# Side-chain swaps in a nanobody designed against an HPF/RaiA protein

The target is an HPF/RaiA family ribosome-associated protein from Planctomycetaceae.

Target sequence: MNIQIIDRHLGIRQHQRNHIDRCLQFAFDRFSTHVNDIDISLADVNGPKGGEDVQCRIRISLHGTGELIVEGKGSTVEAVVAETADRAALAVSRRIDRLRNVQGTSMSGQ

Starting nanobody, numbered sequentially along the chain: DVQLVESGGGLVQPGGSLRLSCAASESISGGYAMAWYRQGPGEQRELVAVISSFGFTYYADSVKGRFTISRDNAKNMVYLLMSNLRPEDTAVYYCNRATSGPWGQGTQVTVSS

All structures and binding effects below are computed predictions, not experimental measurements.

1. Suppose F54P were introduced into the binder's CDR2. What would happen to binding? Result: it would probably weaken. The binder's Phe54 lies against Phe26, Ala27 and Asp86 on the target's helices, while proline reaches only Phe26. The neighbouring Ser53 also loses its side-chain hydrogen bond to the target's Asp86. A small, rigid residue seems to cover less surface and may distort the loop. The starting design remains the parent, the best design so far.

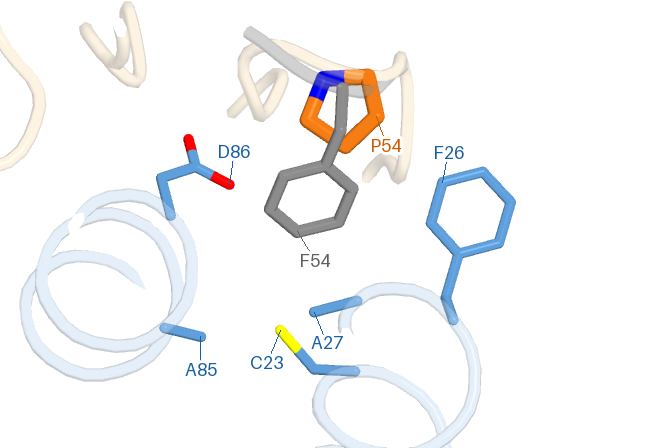
F54P near the target's Phe26, Ala27 and Asp86, with the old side chain in gray, the new one in orange and target residues in blue. Dashes in these pictures mark polar contacts in a single prediction; the discussion ignores those that don't recur across predictions.

2. What's the binding verdict on F56P, also in CDR2? Result: unfavorable, with weaker binding predicted. Phe56 spreads across His19, Arg22, Cys23 and Phe26 of a target helix. Proline keeps Cys23 and Phe26 but lets go of the others, and closer contact between the binder's Ser53 and the target's Asp86 does not compensate. This patch probably needs the reach of a broad ring, so Phe56 stays.

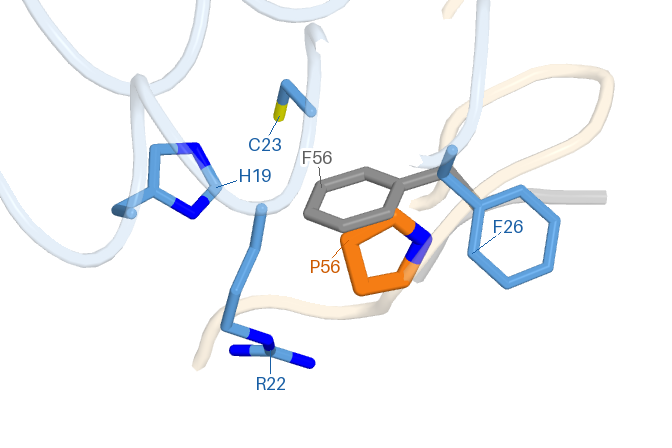
F56P beside the target's His19, Arg22, Cys23 and Phe26.

3. Would replacing the parent with the CDR3 variant S100D improve our hit? Result: no, it is predicted to be a lateral change. The binder's Ser100 only grazes Glu52 in a target loop, and aspartate only grazes Lys73 on a target strand. Opposite charges could attract, but no salt bridge appears at this edge of the interface. The parent is unchanged.

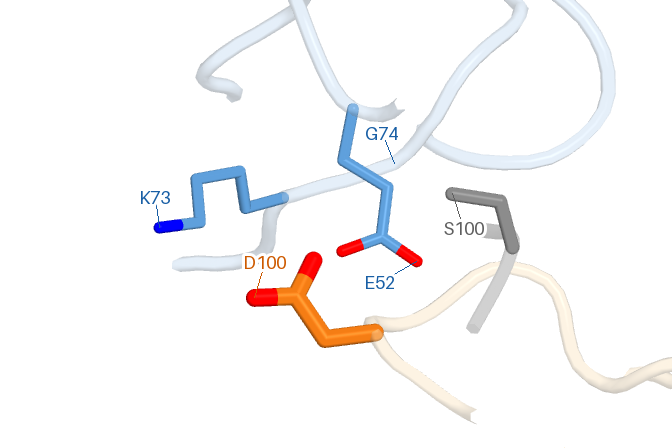
S100D near the target's Glu52, Lys73 and Gly74, with the old binder laid onto the new pose.

4. Would Y32L, in CDR1, help or hurt the interaction? Result: neither, really, according to the prediction. Tyrosine and leucine both just brush the target's Glu83 and Asp86. The ring and its hydroxyl apparently contribute little, and leucine adds nothing new. The swap is not kept.

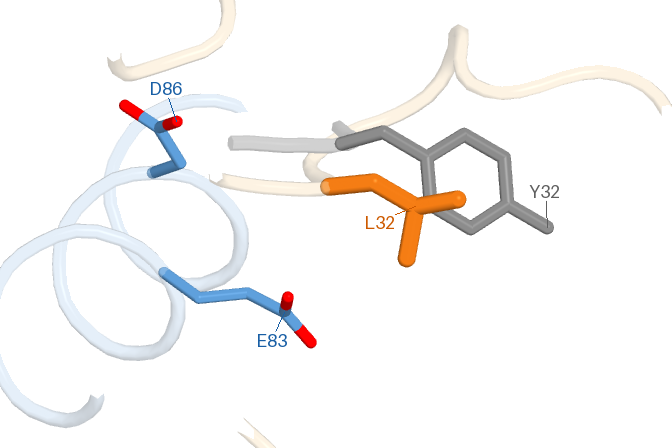
Y32L beside the target's Glu83 and Asp86.

5. Is T99K, in CDR3, favorable or unfavorable for binding? Result: favorable, as modelled. Thr99 touches the target's Val80 and Glu83. Lysine gives up Val80 but stays against Glu83, and the backbone of the binder's Ala33 gains a hydrogen bond to the target's Asp86. A positive charge plausibly suits this acidic stretch of helix, although lysine makes no salt bridge in the model. T99K joins the parent.

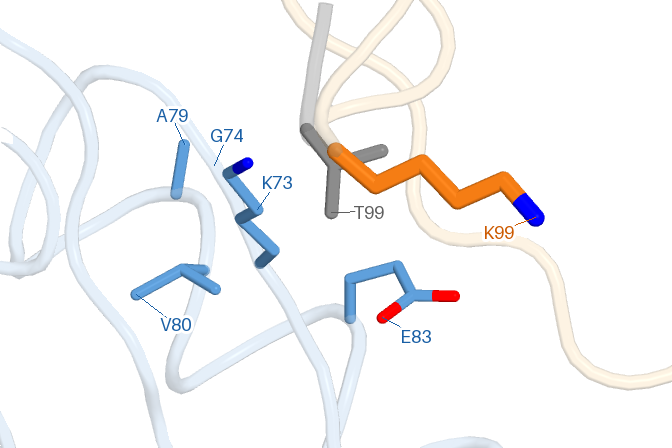
T99K with the target's Lys73, Ala79, Val80 and Glu83.

6. Suppose S52N/Y58N were introduced into CDR2. What would happen to binding? Result: it would likely weaken a great deal. Asn52 sits closer against the target's Asp86 than serine did. Asn58 hydrogen-bonds to the target's His19 but loses tyrosine's contact with Glu78, and the binder's Val50 comes away from the target's Ala79. The new hydrogen bond may be poor compensation for the lost packing, but the two swaps cannot be judged separately. Neither is kept.

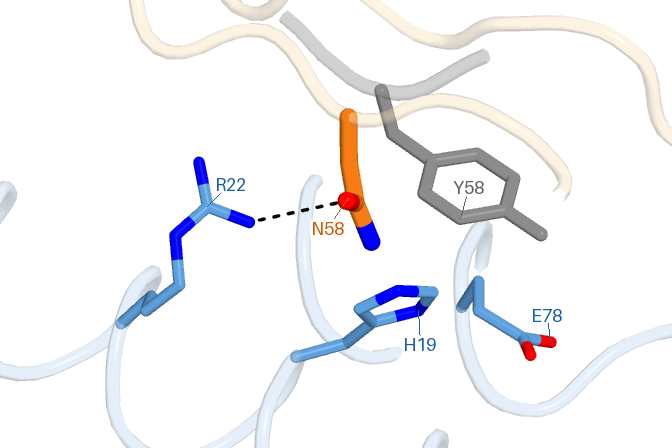
Y58N with the target's His19, Arg22 and Glu78.

7. What's the verdict on Y58R/K99Y, which changes CDR2 and CDR3 together? Result: strongly unfavorable, with much weaker binding predicted. In the parent, Tyr58 rests on the target's His19 and Glu78, and Lys99 on its Glu83. The variant cannot be placed reliably on the target, so there are no trustworthy new contacts to explain the drop or assign it to either swap. The parent stands.

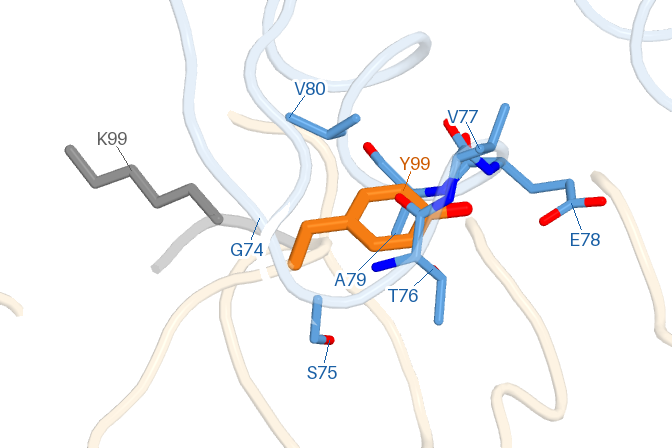
K99Y near the target's Thr76, Ala79 and Val80, with the variant laid onto the earlier design's pose.

8. Would trading the parent for Y32K/S100G, in CDR1 and CDR3, improve our hit? Result: yes, an improvement is predicted. Lys32 skims the target's Asp86, as tyrosine did. Ser100 was brushing the target's Lys73 and Gly74, whereas glycine has no persistent contact. Elsewhere, the backbone of the binder's Thr57 gains a hydrogen bond to the target's Arg22. Added positive charge or a more flexible CDR3 might help, but the contacts at the swapped positions don't explain the gain. Both swaps go forward together.

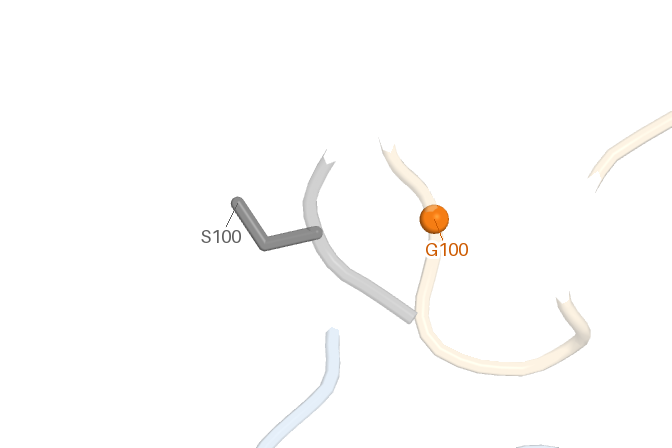
S100G with the old binder laid onto the new pose and no target residue close enough to be drawn.

9. Would F54N help or hurt the interaction? Result: it is expected to hurt. In this parent, the binder's Phe54 spans the target's Phe26, Arg30, Asp86 and Ala89. Asparagine holds on to Phe26 alone, just as proline did. That suggests the trouble in step 1 went beyond proline's rigidity, and that this largely nonpolar patch prefers a large hydrophobic ring. Phe54 stays.

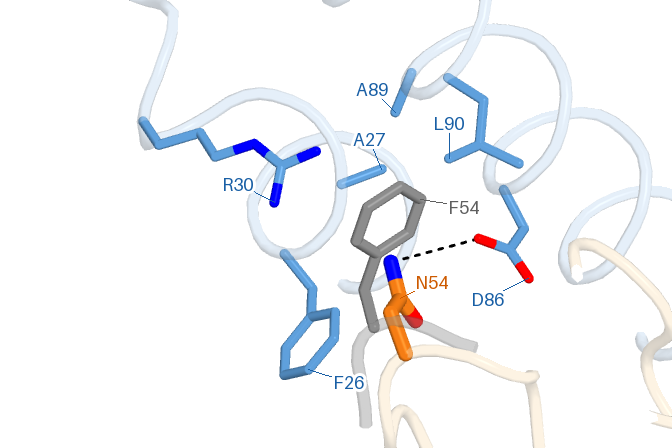
F54N among the target's Phe26, Arg30, Asp86 and Ala89.

10. Is the CDR2 pair S53I/F54L favorable or unfavorable? Result: very unfavorable in the prediction. Ile53 rests against the target's Asp86 and keeps the backbone hydrogen bond, but it has no hydroxyl to make serine's side-chain bond. Leu54 touches only Asp86, abandoning the target's Phe26, Arg30 and Ala89. A new contact between the binder's framework Leu47 and the target's Thr76 does not offset this. Either swap could be costly, and both are dropped.

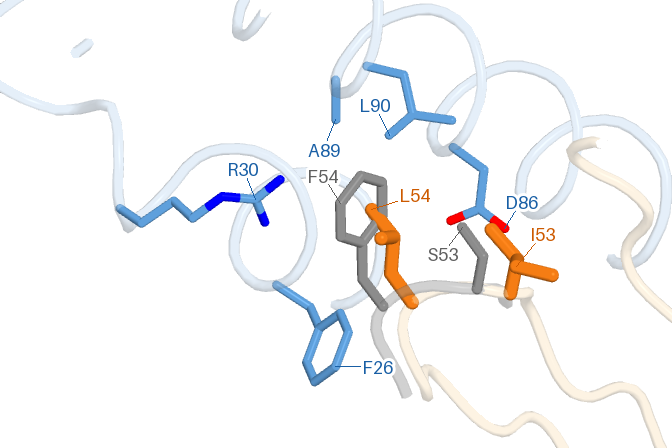
S53I/F54L with the target's Phe26, Arg30, Asp86 and Ala89.

11. Suppose the same positions took S53F/F54H. What would happen to binding? Result: it would probably weaken. Phe53 keeps only the backbone hydrogen bond to the target's Asp86. His54 bonds to Asp86 through both backbone and side chain and touches Leu90, but leaves Phe26, Arg30 and Ala89. The binder also seems to shift: its Ala33 gains a backbone hydrogen bond to Glu83, its Leu47 meets Thr76 and Glu78, and its Lys99 leaves Glu83. The new contacts appear to be worth less than the old ones, and the parent stays.

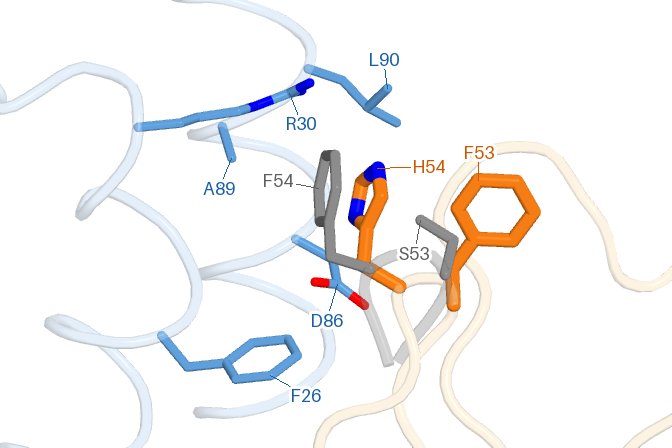
S53F/F54H with the target's Phe26, Asp86, Ala89 and Leu90.

12. What's the binding verdict on S52N/Y58E? Result: unfavorable, with a large loss predicted. Asn52 settles against the target's Ala82 and Asp86. The binder's Glu58 hydrogen-bonds to His19 and forms a salt bridge with Arg22, but loses the target's Glu78, and the binder's Thr57 loses its backbone bond to Arg22. As in step 6, polar contacts may be a poor substitute for the tyrosine ring. Both variants carry Asn52, however, so it could share the blame. Neither swap is kept.

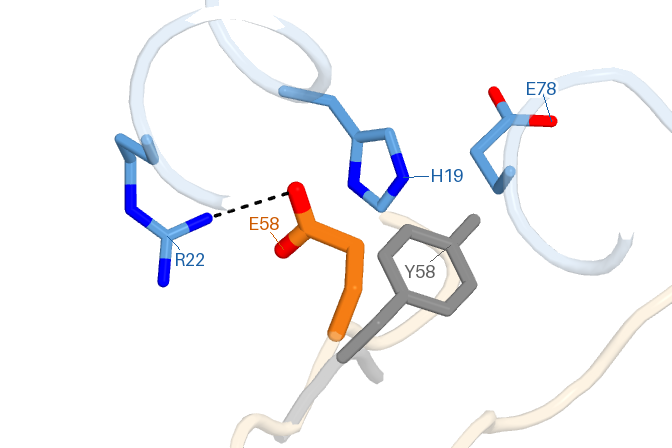
Y58E with the target's His19, Arg22 and Glu78.

13. Would replacing the parent with S52T improve our hit? Result: yes, the model predicts an improvement. The binder's Ser52 hardly reaches the target's Asp86, whereas threonine nestles against both Ala82 and Asp86. Its extra methyl group probably fills a small gap while the hydroxyl is preserved. The gain comes despite the loss of the bond from the binder's Thr57 to Arg22, which therefore looks dispensable. S52T joins the parent.

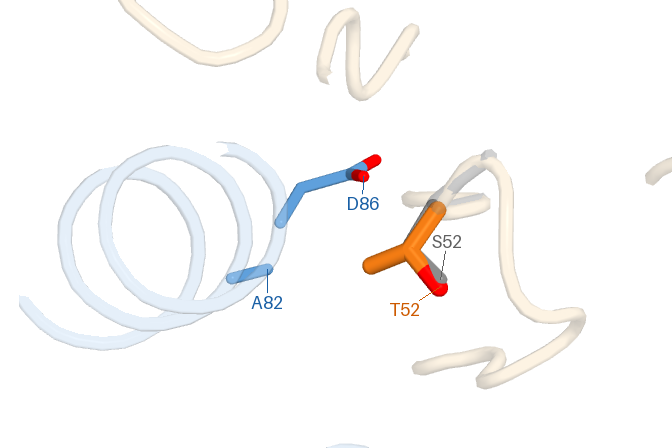
S52T beside the target's Ala82 and Asp86.

14. Would T52L help or hurt the interaction? Result: it is predicted to hurt badly. Leucine touches the same target residues as threonine, Ala82 and Asp86, but the damage shows nearby. The binder's Gly31 loses a backbone hydrogen bond to Asp86, and its Phe54 loses contact with the target's Ala85. Leucine is probably too bulky for the gap and nudges the surrounding loops out of place. Thr52 stays.

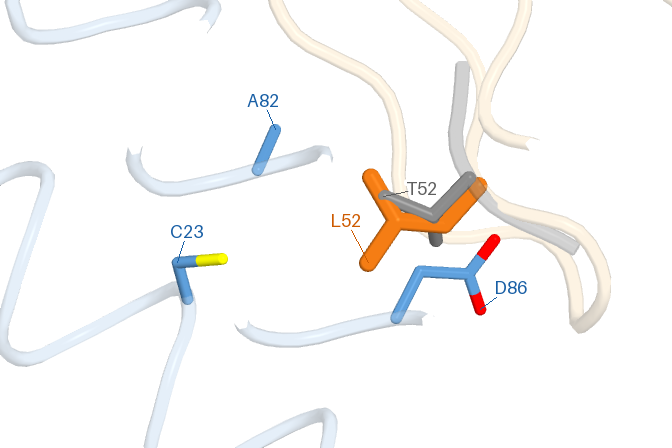
T52L with the target's Cys23, Ala82 and Asp86.

15. Is S53K favorable or unfavorable for binding? Result: unfavorable, as computed. Lysine might seem a natural partner for the target's Asp86, but it keeps only the backbone hydrogen bond and forms no salt bridge. The binder's Gly31 and Ala33 also lose their backbone bonds to Asp86. Its Phe54 moves from Phe26 toward Leu90 and gains a backbone bond to Asp86, while its Leu47 picks up Thr76. This lone swap suggests that serine's small size and hydroxyl matter more here than charge. Ser53 stays.

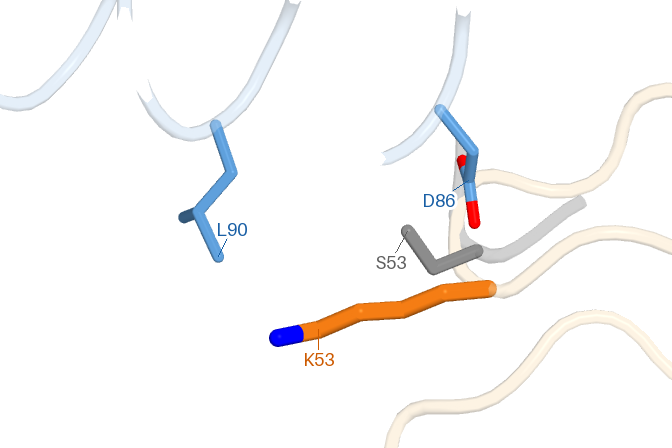
S53K beside the target's Asp86 and Leu90.

16. Suppose S53R/F54Y were introduced. What would happen to binding? Result: it would likely weaken. Arg53, like lysine, retains only the backbone bond to the target's Asp86. Tyr54 keeps Ala89 and gains Arg30, Leu90 and a backbone bond to Asp86, but leaves Phe26, Ala27 and Ala85. The binder's Phe56 picks up Ala82, yet its Gly31 and Ala33 lose their bonds to Asp86, and its Arg97 loses a salt bridge with Glu83. Much of this resembles S53K, so tyrosine's own effect is uncertain. The parent is unchanged.

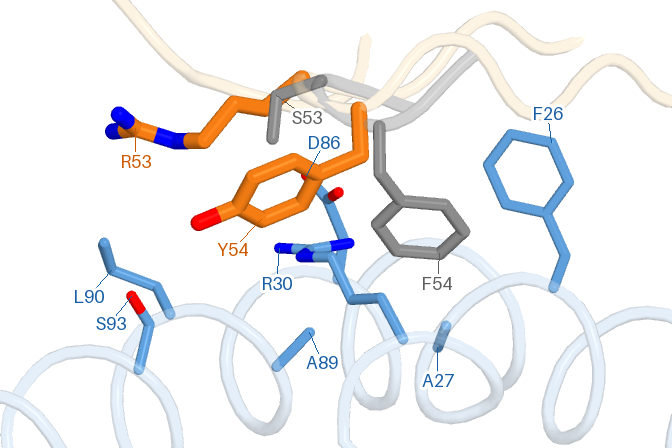
S53R/F54Y with the target's Phe26, Arg30, Asp86, Ala89 and Leu90.

17. What's the binding verdict on Y58L? Result: unfavorable, with weaker binding predicted. Leucine touches the target's His19 and Glu78, just as tyrosine does, so the contacts alone don't explain the loss. A flat aromatic ring may simply fit this surface better, which would agree with the other variants at this position. Tyr58 stays.

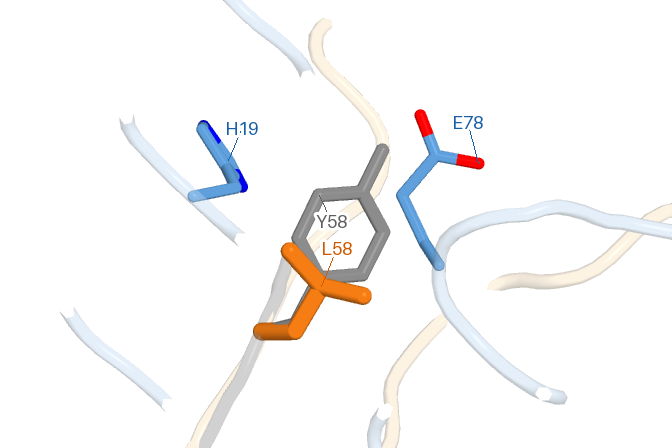
Y58L beside the target's His19 and Glu78.

The best design overall comes from step 13 and carries Y32K/S52T/T99K/S100G. It is predicted to bind far better than the starting nanobody, and its interface is modelled with confidence.

Final sequence: DVQLVESGGGLVQPGGSLRLSCAASESISGGKAMAWYRQGPGEQRELVAVITSFGFTYYADSVKGRFTISRDNAKNMVYLLMSNLRPEDTAVYYCNRAKGGPWGQGTQVTVSS

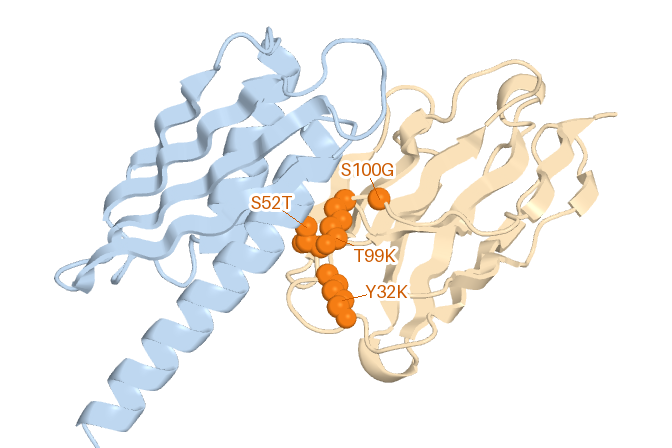
The whole final complex, with the target in pale blue, the binder in pale orange and the side chains that differ from the start as orange spheres.

So what does this target want from a binder? The predictions favor a close fit around the target's Asp86, which takes hydrogen bonds from the backbones of the binder's Gly31, Ala33 and Ser53 and from the Ser53 hydroxyl. Position 53 does best as serine, and every larger replacement loses that side-chain bond. At position 52, threonine appears to be the right size for the space by the target's Ala82.

The predictions also favor aromatic rings along CDR2. Phe54 covers the target's Phe26, Ala27, Ala85 and Ala89, Phe56 lies along the helix from His19 to Phe26, and Tyr58 spans His19 and Glu78. The framework's Leu47 and CDR2's Val50 add nonpolar contact with the target's Ala79. Near the target's Glu83, positive side chains are preferred, with Arg97 making the salt bridge and Lys99 alongside. Binder positions 32 and 100 are peripheral and more tolerant, with lysine and glycine favored as a pair.

The swaps to avoid, on these predictions, are those that add leucine-sized bulk at 52, enlarge 53, or trade the rings at 54, 56 and 58 for smaller or more polar side chains. A new hydrogen bond or salt bridge is not enough to rescue the variants that give up this packing.